Substitutions in an antibody Fv against the CPEB4 RRM domain

The target was the RRM domain of human cytoplasmic polyadenylation element-binding protein 4: KTIFVGGVPRPLRAVELAMIMDRLYGGVCYAGIDTDPELKYPKGAGRVAFSNQQSYIAAISARFVQLQHGEIDKRVEVKPYVL

The starting Fv, numbered sequentially along each of its VH and VL chains, was: VH: EVQLVQSGAEVKKPGASVKVSCKASGYTFTGLDIHWVRQAPGQGLEWIGGIDPDYDDAFYRRKFQGRVTMTADTSTSTVYMELSSLRSEDTAVYYCARTSVESLYAFAYWGQGTLVTVSS VL: DVQVTQSPSSLSASVGDRVTITCRSSQSISDRYGNIDLSWYLHKPGKAPQLLIYEASNRASGVPDRFSGSGSGTDFTLTISSLQPEDFATYYCQQYQFLLWTFGQGTKVEIK

Structure prediction before any mutation:
């Protein structure tokens, strides 16, 4: 029950992504920011895992999510995570 | 040696725009964000926004959203900050600043500052 | 909105004095992994700010060891163990959280 999140600003930390997504959908059990140590930073990408199907389906059904928190308002793209 | 060199002082009328440049040298221009911070007379430091020069991707403090634009030119290792619809309260010294590999959240390198004066 | 408040707003001290400046955040800045994004800067008129301390307690390169930082949660302290004439300046704390860099209002240190 993991989604891929694209368009994440580089300074955003994994815990910050987790808190925002948990506020929006609930059930967040993992979040990670993809940080390529070879300085190959795509336009910021991360992963969020949900503990339940309802939260997962809500997130992928939205496709585009506004990360809103205080002075942040950044549009990100949500897709099913594929290995 | 990392250096950030900014463009010279500007005097503007209310309603105009100003574009301040910040040229980086002595370090690889890509990989670390460039931020802008200002200080109005008698006031403290205020963060405006930052830009990822690799992707020309910027993010701004809400109060400046809609009036500020940050861009990067990797061929000249220069970032720009343009502030529009100027008001007298925008009179300030504007600094560009860069984080470091030790902390992406602290500003280790600063430009010399650019005074922007907005007056009738 | 996150607010960062410094205390005192100004102080006067003599060369050799121990100086303590505090910074209080309206929200805890330690995350569950122990990240503390609290920094201290020195700023003199006509000059660019200078980073002194990052991550609450780490001294930036080239900063004299008389400068130290401590604290956690919402309360943080910058200490100058023995004030020198060149330390006459305004000091700022700065917090990061959720893509927002917030500075305290500043503490002006004047040498008698």
């Amino acid at each position: 029950k993991t989604i891929f999140v694209g368009g994440v600003p580089r300074p955003l930390r994994a815990v910050e992504l987790a808190m925002i997504m948990d506020r929006l959908y609930g059930g967040v059990c993992y979040a990670g920011i993809d940080t390529d140590p070879e300085l190959k930073y795509p336009k910021g990408a991360g992963r969020v895992a949900f503990s339940n199907q309802q939260s997962y389906i809500a997130a992928i059904s939205a496709r585009f999510v506004q990360l809103q928190h205080g002075e942040i308002d950044k549009r990100v793209e949500v897709k099913p995570y594929v290995l | 040696e990392v250096q950030l060199v900014q463009s010279g002082a500007e005097v503007k009328k209310p309603g105009a725009s100003v574009k301040v440049s910040c040229k980086a040298s002595g370090y690889t221009f890509t990989g670390l964000d460039i931020h802008w911070v200002r200080q109005a007379p008698g006031q403290g430091l205020e963060w405006i926004g930052g830009i990822d020069p690799d992707y020309d991707d910027a993010f701004y403090r809400r109060k400046f959203q809609g009036r500020v634009t940050m861009t990067a030119d990797t061929s000249t290792s220069t970032v720009y900050m343009e502030l529009s619809s100027l008001r007298s309260e925008d009179t300030a010294v504007y600094y560009c600043a860069r984080t470091s590999v030790e902390s992406l959240y602290a500003f280790a390198y600063w430009g010399q500052g650019t005074l922007v004066t907005v007056s009738s | 909105d996150v607010q960062v408040t410094q205390s005192p707003s100004s102080l006067s001290a003599s060369v050799g004095d121990r100086v303590t400046i505090t910074c209080r955040s309206s929200q805890s800045i330690s995350d569950r992994y122990g990240n503390i994004d609290l920094s201290w800067y020195l700023h003199k008129p006509g000059k660019a700010p200078q980073l002194l301390i990052y991550e609450a307690s780490n001294r930036a390169s080239g900063v004299p060891d008389r400068f130290s930082g401590s604290g956690s949660g919402t309360d943080f302290t910058l200490t100058i163990s023995s004030l020198q004439p060149e330390d006459f300046a305004t000091y700022y704390c700065q917090q990061y959280q959720f893509l927002l860099w917030t500075f305290g209002q500043g503490t002006k240190v004047e040498i008698k």

All structures and binding effects here were computed, and only experiments could confirm them.

1. As I saw it, VH D52N + VH Y105R was a large gain for predicted binding, and it became the baseline. VH N52 hydrogen-bonded to target R10 where the aspartate had made a salt bridge. VH R105 kept the tyrosine's hydrogen bond to the target P11 backbone and lay against target R13 despite their like charges. VL E55 gained a salt bridge to that arginine, and the VH G31 backbone bonded to target R10. These additions may have helped, but neither substitution could be credited alone.

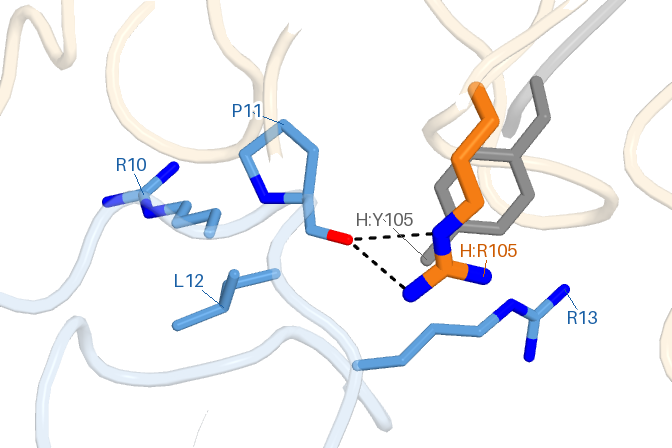
VH Y105R, with the old side chain in gray, the new one in orange, and target R10, P11, L12 and R13 in blue. These views use one predicted model apiece and draw its polar contacts as dashes; some don't hold up in repeat predictions, and the text doesn't count them.

2. With VH H35F + VL N35E in place, predicted binding stayed about level, and the baseline stood. VH F35 rested on target P11, which the histidine had only grazed. VL E35 replaced a hydrogen bond to target R13 with a salt bridge. However, VH L104 left that proline and VL E55 lost its bridge to that arginine, so the changes may simply have cancelled.

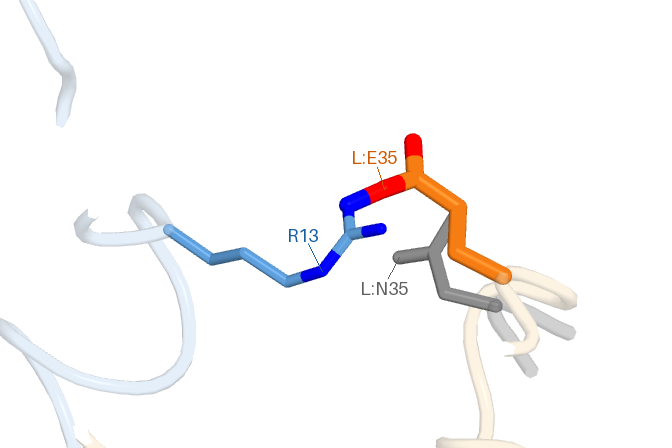
VL N35E beside target R13.

3. On a quick pass, VL N35T + VL D37T seemed to hurt modelled binding, and the pair was dropped. VL T35 held target R13 only through a backbone hydrogen bond, and the salt bridges from VL D37 and VL E55 both disappeared. Short, neutral threonines probably left that arginine's charge poorly compensated.

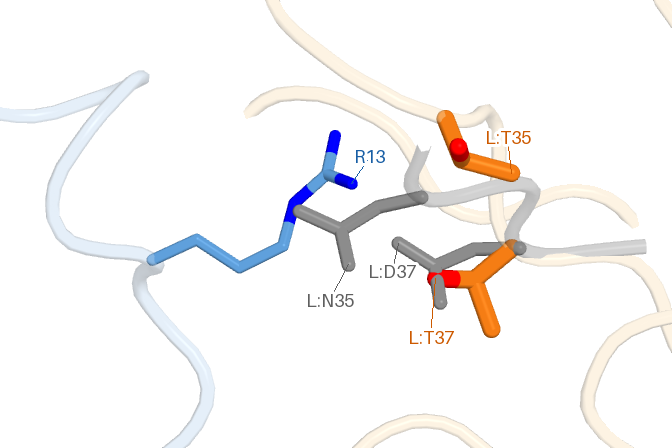
VL N35T + VL D37T with target R13.

4. For VL L99R, the predicted outcome was a large loss of affinity. The leucine, in CDR-L3, had nestled among target P9, P11, L12 and I72. The variant could not be placed reliably, so its contacts were unknown, but a long, charged side chain would be expected to suit this nonpolar patch badly.

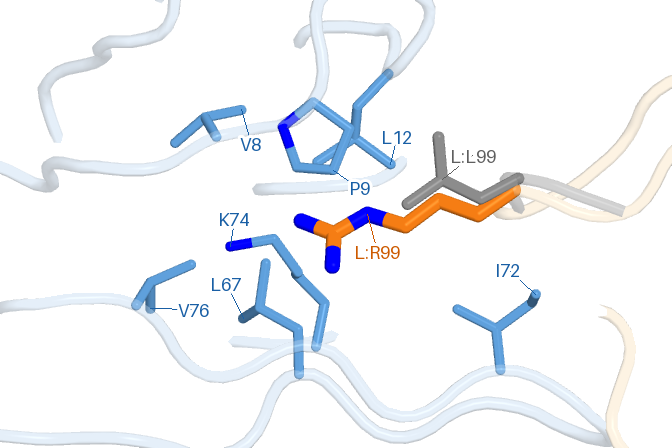
VL L99R laid onto the baseline pose, among target residues including P9, L12, I72 and K74.

5. Modelling placed VH R105I + VL N35Q far below the baseline. VH I105, in CDR-H3, lost the bond to the target P11 backbone and only brushed the surface. VL Q35 still hydrogen-bonded to target R13, but VL E55 lost its bridge there and VL Y96 its bond to target E16. I suspected the isoleucine, whose side chain cannot donate a hydrogen bond, though this trial did not isolate it.

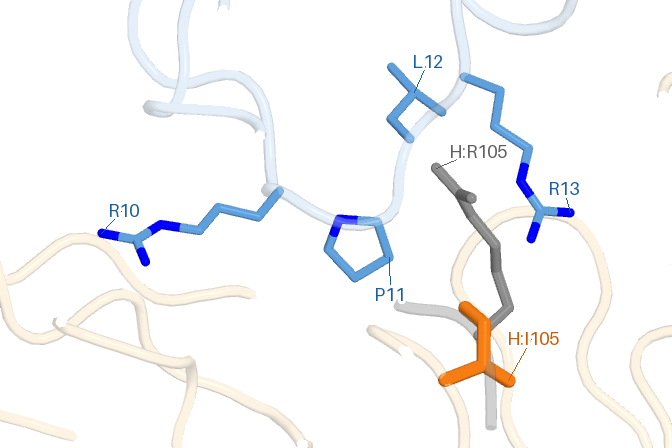
VH R105I with target R10, P11, L12 and R13.

6. To my eye, VL L99N was a large loss for predicted binding. No dependable pose emerged to show what became of the leucine's contacts with target P9, P11, L12 and I72. Asparagine is neutral and near leucine in size, which suggested that the patch needed hydrophobic character and that excess bulk or charge was not the whole problem.

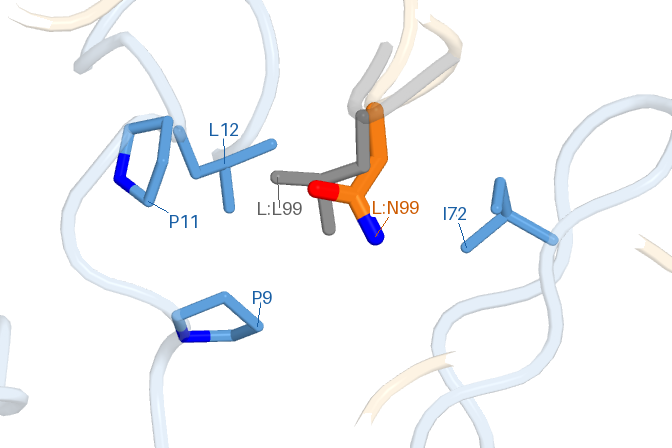
VL L99N laid onto the baseline pose, with target P9, P11, L12 and I72.

7. With VL W101F in place, predicted binding rose, and this became the baseline. The smaller CDR-L3 ring still lay on target P11. VH F59 gained packing against target P11 and K74, and VL L100 against target I72, although VH N52 and VH D54 lost their polar contacts with target R10 and VH L104 left the proline. Trimming the ring may have let its neighbours settle closer.

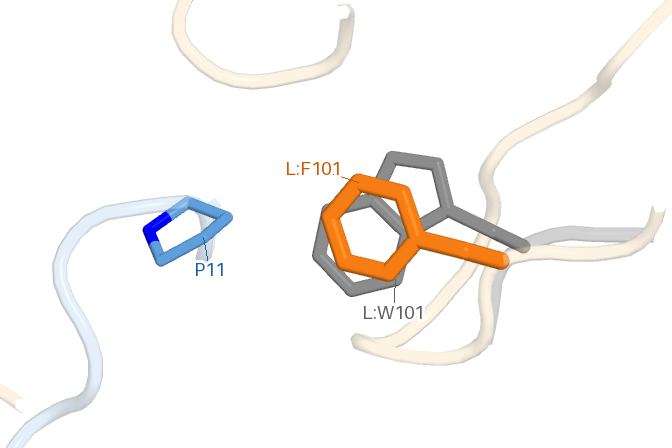
VL W101F beside target P11.

8. A quick look at VL L99R, now on the new baseline, suggested severe harm to predicted binding. The leucine had still been gripping target P9, P11, L12 and I72, and arginine again left the pose uncertain. The smaller ring nearby had apparently made this patch no more welcoming to a charge.

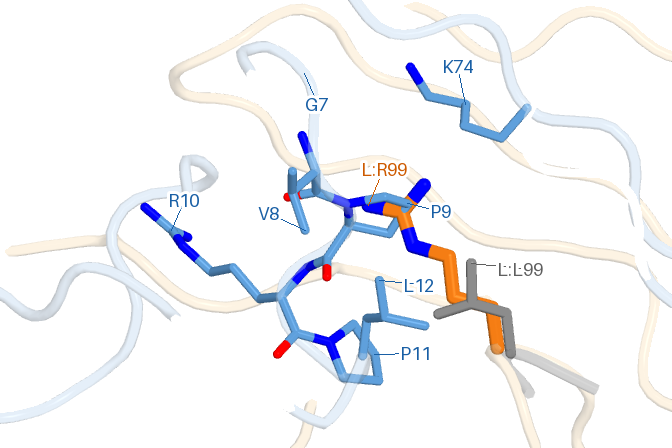
VL L99R overlaid on the baseline pose, with target residues including P9, P11, L12 and K74.

9. The prediction for VL S30L was essentially no change in affinity, and it was not kept. The CDR-L1 serine had made no lasting contact, whereas leucine reached target V15 and E16, and VL I29 met target M19. The contacts did not explain why this extra packing on the helix brought no benefit.

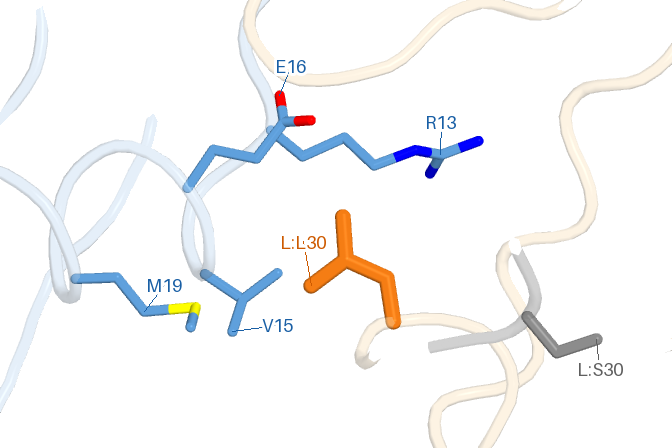
VL S30L with target R13, V15, E16 and M19, the earlier binder laid onto the new pose.

10. The calculation put VH D33W + VL F98H far below the baseline, without a trustworthy pose. VH D33 had formed a salt bridge with target R10, while VL F98 had covered target E16, M19, I20 and H69. Tryptophan removed a complementary charge and added bulk, and histidine offered a smaller, more polar ring to a partly hydrophobic surface. Either could have been responsible.

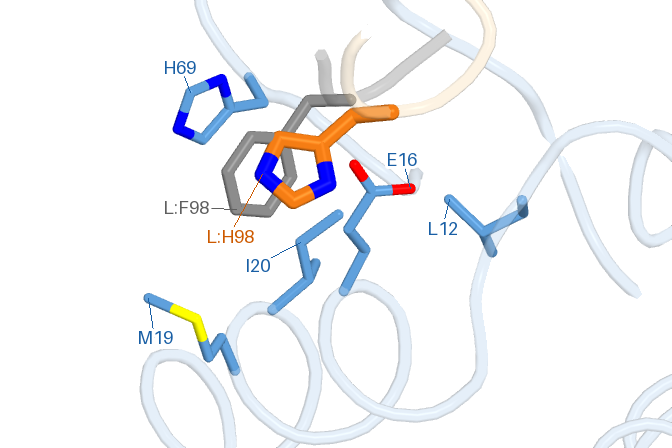
VL F98H laid onto the baseline pose, with target L12, E16, M19, I20 and H69.

11. I read VL Y33M as a non-event for predicted binding, and the baseline stayed. Both side chains leaned on target V15 from CDR-L1, and VL D31 now touched it too. That valine seemed equally well served by a ring or a flexible nonpolar chain.

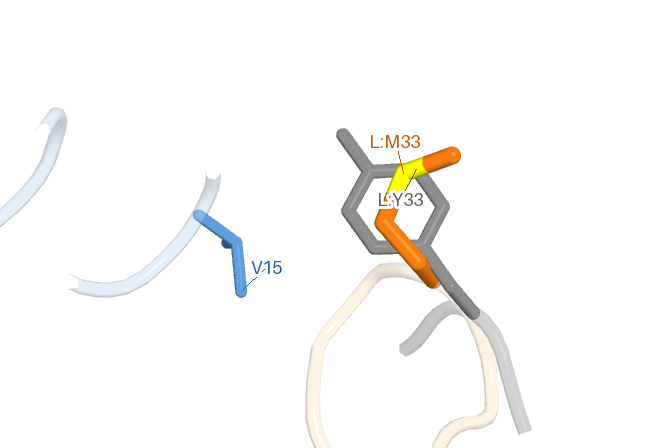
VL Y33M beside target V15.

12. With VH R105M in place, predicted binding fell sharply, and no reliable pose was found. The arginine had lain along target P11 and R13 and bonded to the proline's backbone. Methionine keeps much of that length but has no side-chain donor. Since the original tyrosine had also made this bond, I inferred that donating it mattered.

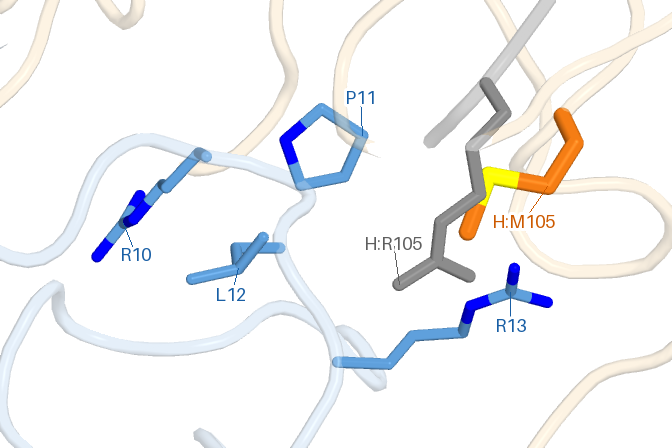
VH R105M with target R10, P11, L12 and R13.

13. At a glance, VL Y96N + VL L99D seemed to hurt modelled binding badly, leaving the pose unresolved. VL Y96 had hydrogen-bonded to target E16 and the target P11 backbone, and VL L99 had occupied the nonpolar patch. Given the earlier single substitutions, an aspartate in that patch was the likelier cause, though the pair could not establish it.

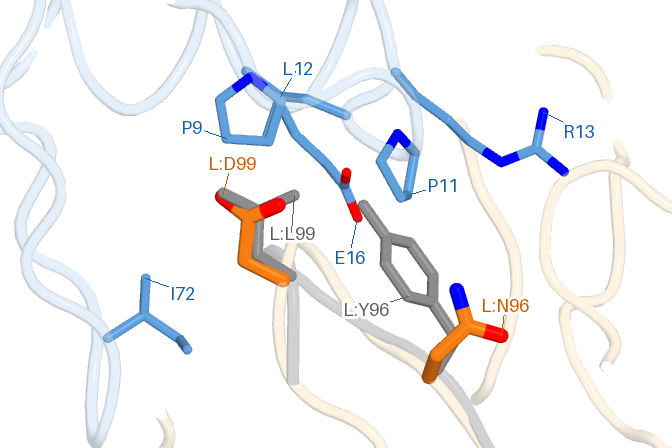
VL Y96N + VL L99D laid onto the baseline pose, with target P9, P11, L12, R13, E16 and I72.

14. For VL Y96L, the predicted outcome was about the same affinity, so tyrosine stayed. Leucine gave up both hydrogen bonds and only skimmed target P11. Meanwhile VH N52 and VH D54 regained their contacts with target R10 as VH T30 lost its own. Either the tyrosine's bonds were worth little or this rearrangement compensated.

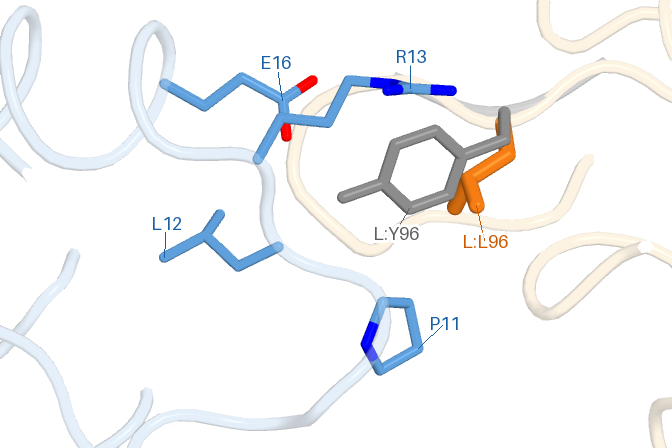
VL Y96L with target P11, L12, R13 and E16.

15. Modelling against the target left VH R105D + VL L99F far below the baseline, with no convincing pose. Aspartate might have complemented target R13, but it could not donate the arginine's bond to the target P11 backbone. Phenylalanine was hydrophobic but perhaps too bulky for the leucine's place. The two effects could not be separated.

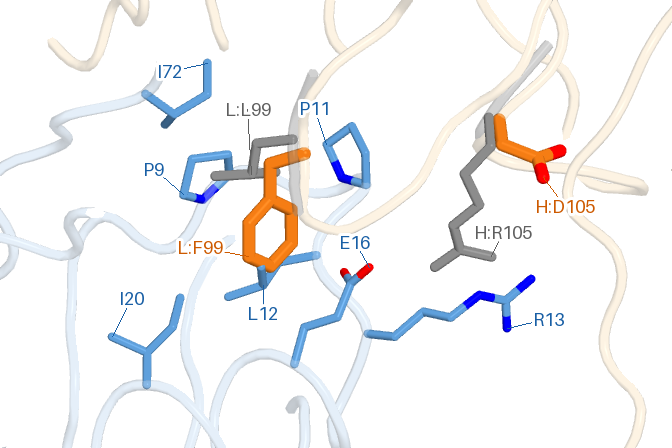
VH R105D + VL L99F laid onto the baseline pose, with target residues including P9, P11, L12, R13 and I72.

16. In my reading, VL F101I was a loss for predicted binding. Phenylalanine had rested on target P11, whereas isoleucine made no persistent contact with the target. Proline packs well against aromatic faces, which both tryptophan and phenylalanine had offered, and the shorter, branched chain probably fell short.

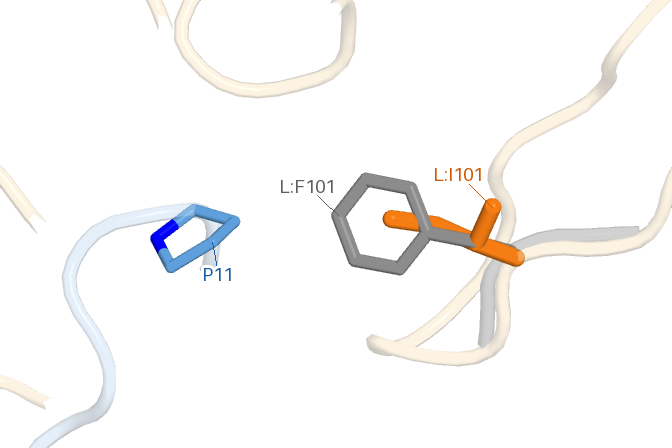
VL F101I beside target P11.

17. With VL D37V in place, predicted binding fell steeply. The CDR-L1 salt bridge to target R13 vanished, and valine found no stable partner on the target. The pose shifted, with VH T30, VH F59 and VH R61 losing contacts to target R10, K74 and E71, respectively. This suggested that the aspartate helped orient the whole Fv.

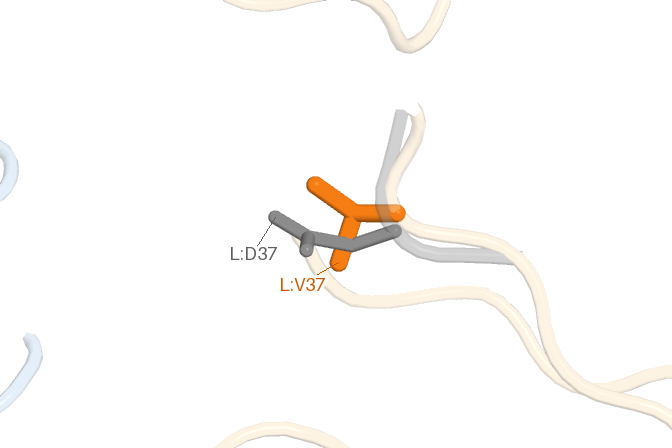
VL D37V, with the earlier binder laid onto the new pose and no target residue near enough to draw.

The best design came from trial 7, carried VH D52N + VH Y105R + VL W101F, and was predicted to bind far better than the start: VH: EVQLVQSGAEVKKPGASVKVSCKASGYTFTGLDIHWVRQAPGQGLEWIGGINPDYDDAFYRRKFQGRVTMTADTSTSTVYMELSSLRSEDTAVYYCARTSVESLRAFAYWGQGTLVTVSS VL: DVQVTQSPSSLSASVGDRVTITCRSSQSISDRYGNIDLSWYLHKPGKAPQLLIYEASNRASGVPDRFSGSGSGTDFTLTISSLQPEDFATYYCQQYQFLLFTFGQGTKVEIK

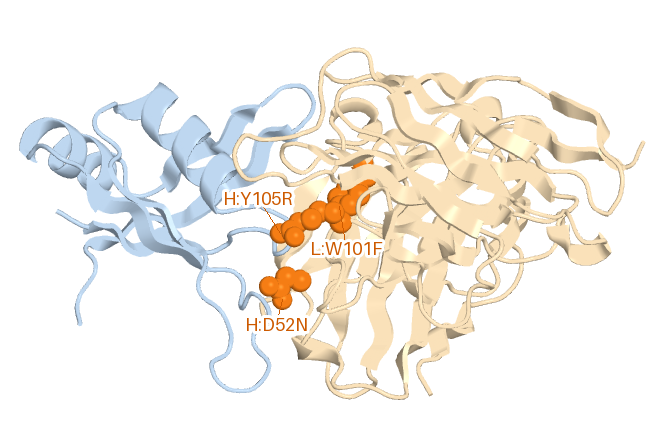
The final complex, with the target in pale blue, the binder in pale orange and the side chains changed from the start as orange spheres.

The predictions favored a binder closely fitted to the target loop from P9 to R13. They called for leucine at VL 99 in the nonpolar patch, an aromatic ring at VL 101 on target P11, preferably phenylalanine, and an aspartate at VL 37 facing target R13. At VH 105 they appeared to favor a long hydrogen-bond donor reaching the target P11 backbone, with arginine doing best in company with VH N52. VH D33 and VL F98 looked worth preserving, though they were only changed together.

The predictions argued against polar or charged side chains at VL 99, aliphatic ones at VH 105 or VL 101, and removal of the charge at VL 37. VL 30, VL 33 and VL 96 each tolerated a nonpolar replacement, but added packing near target V15 brought no predicted gain.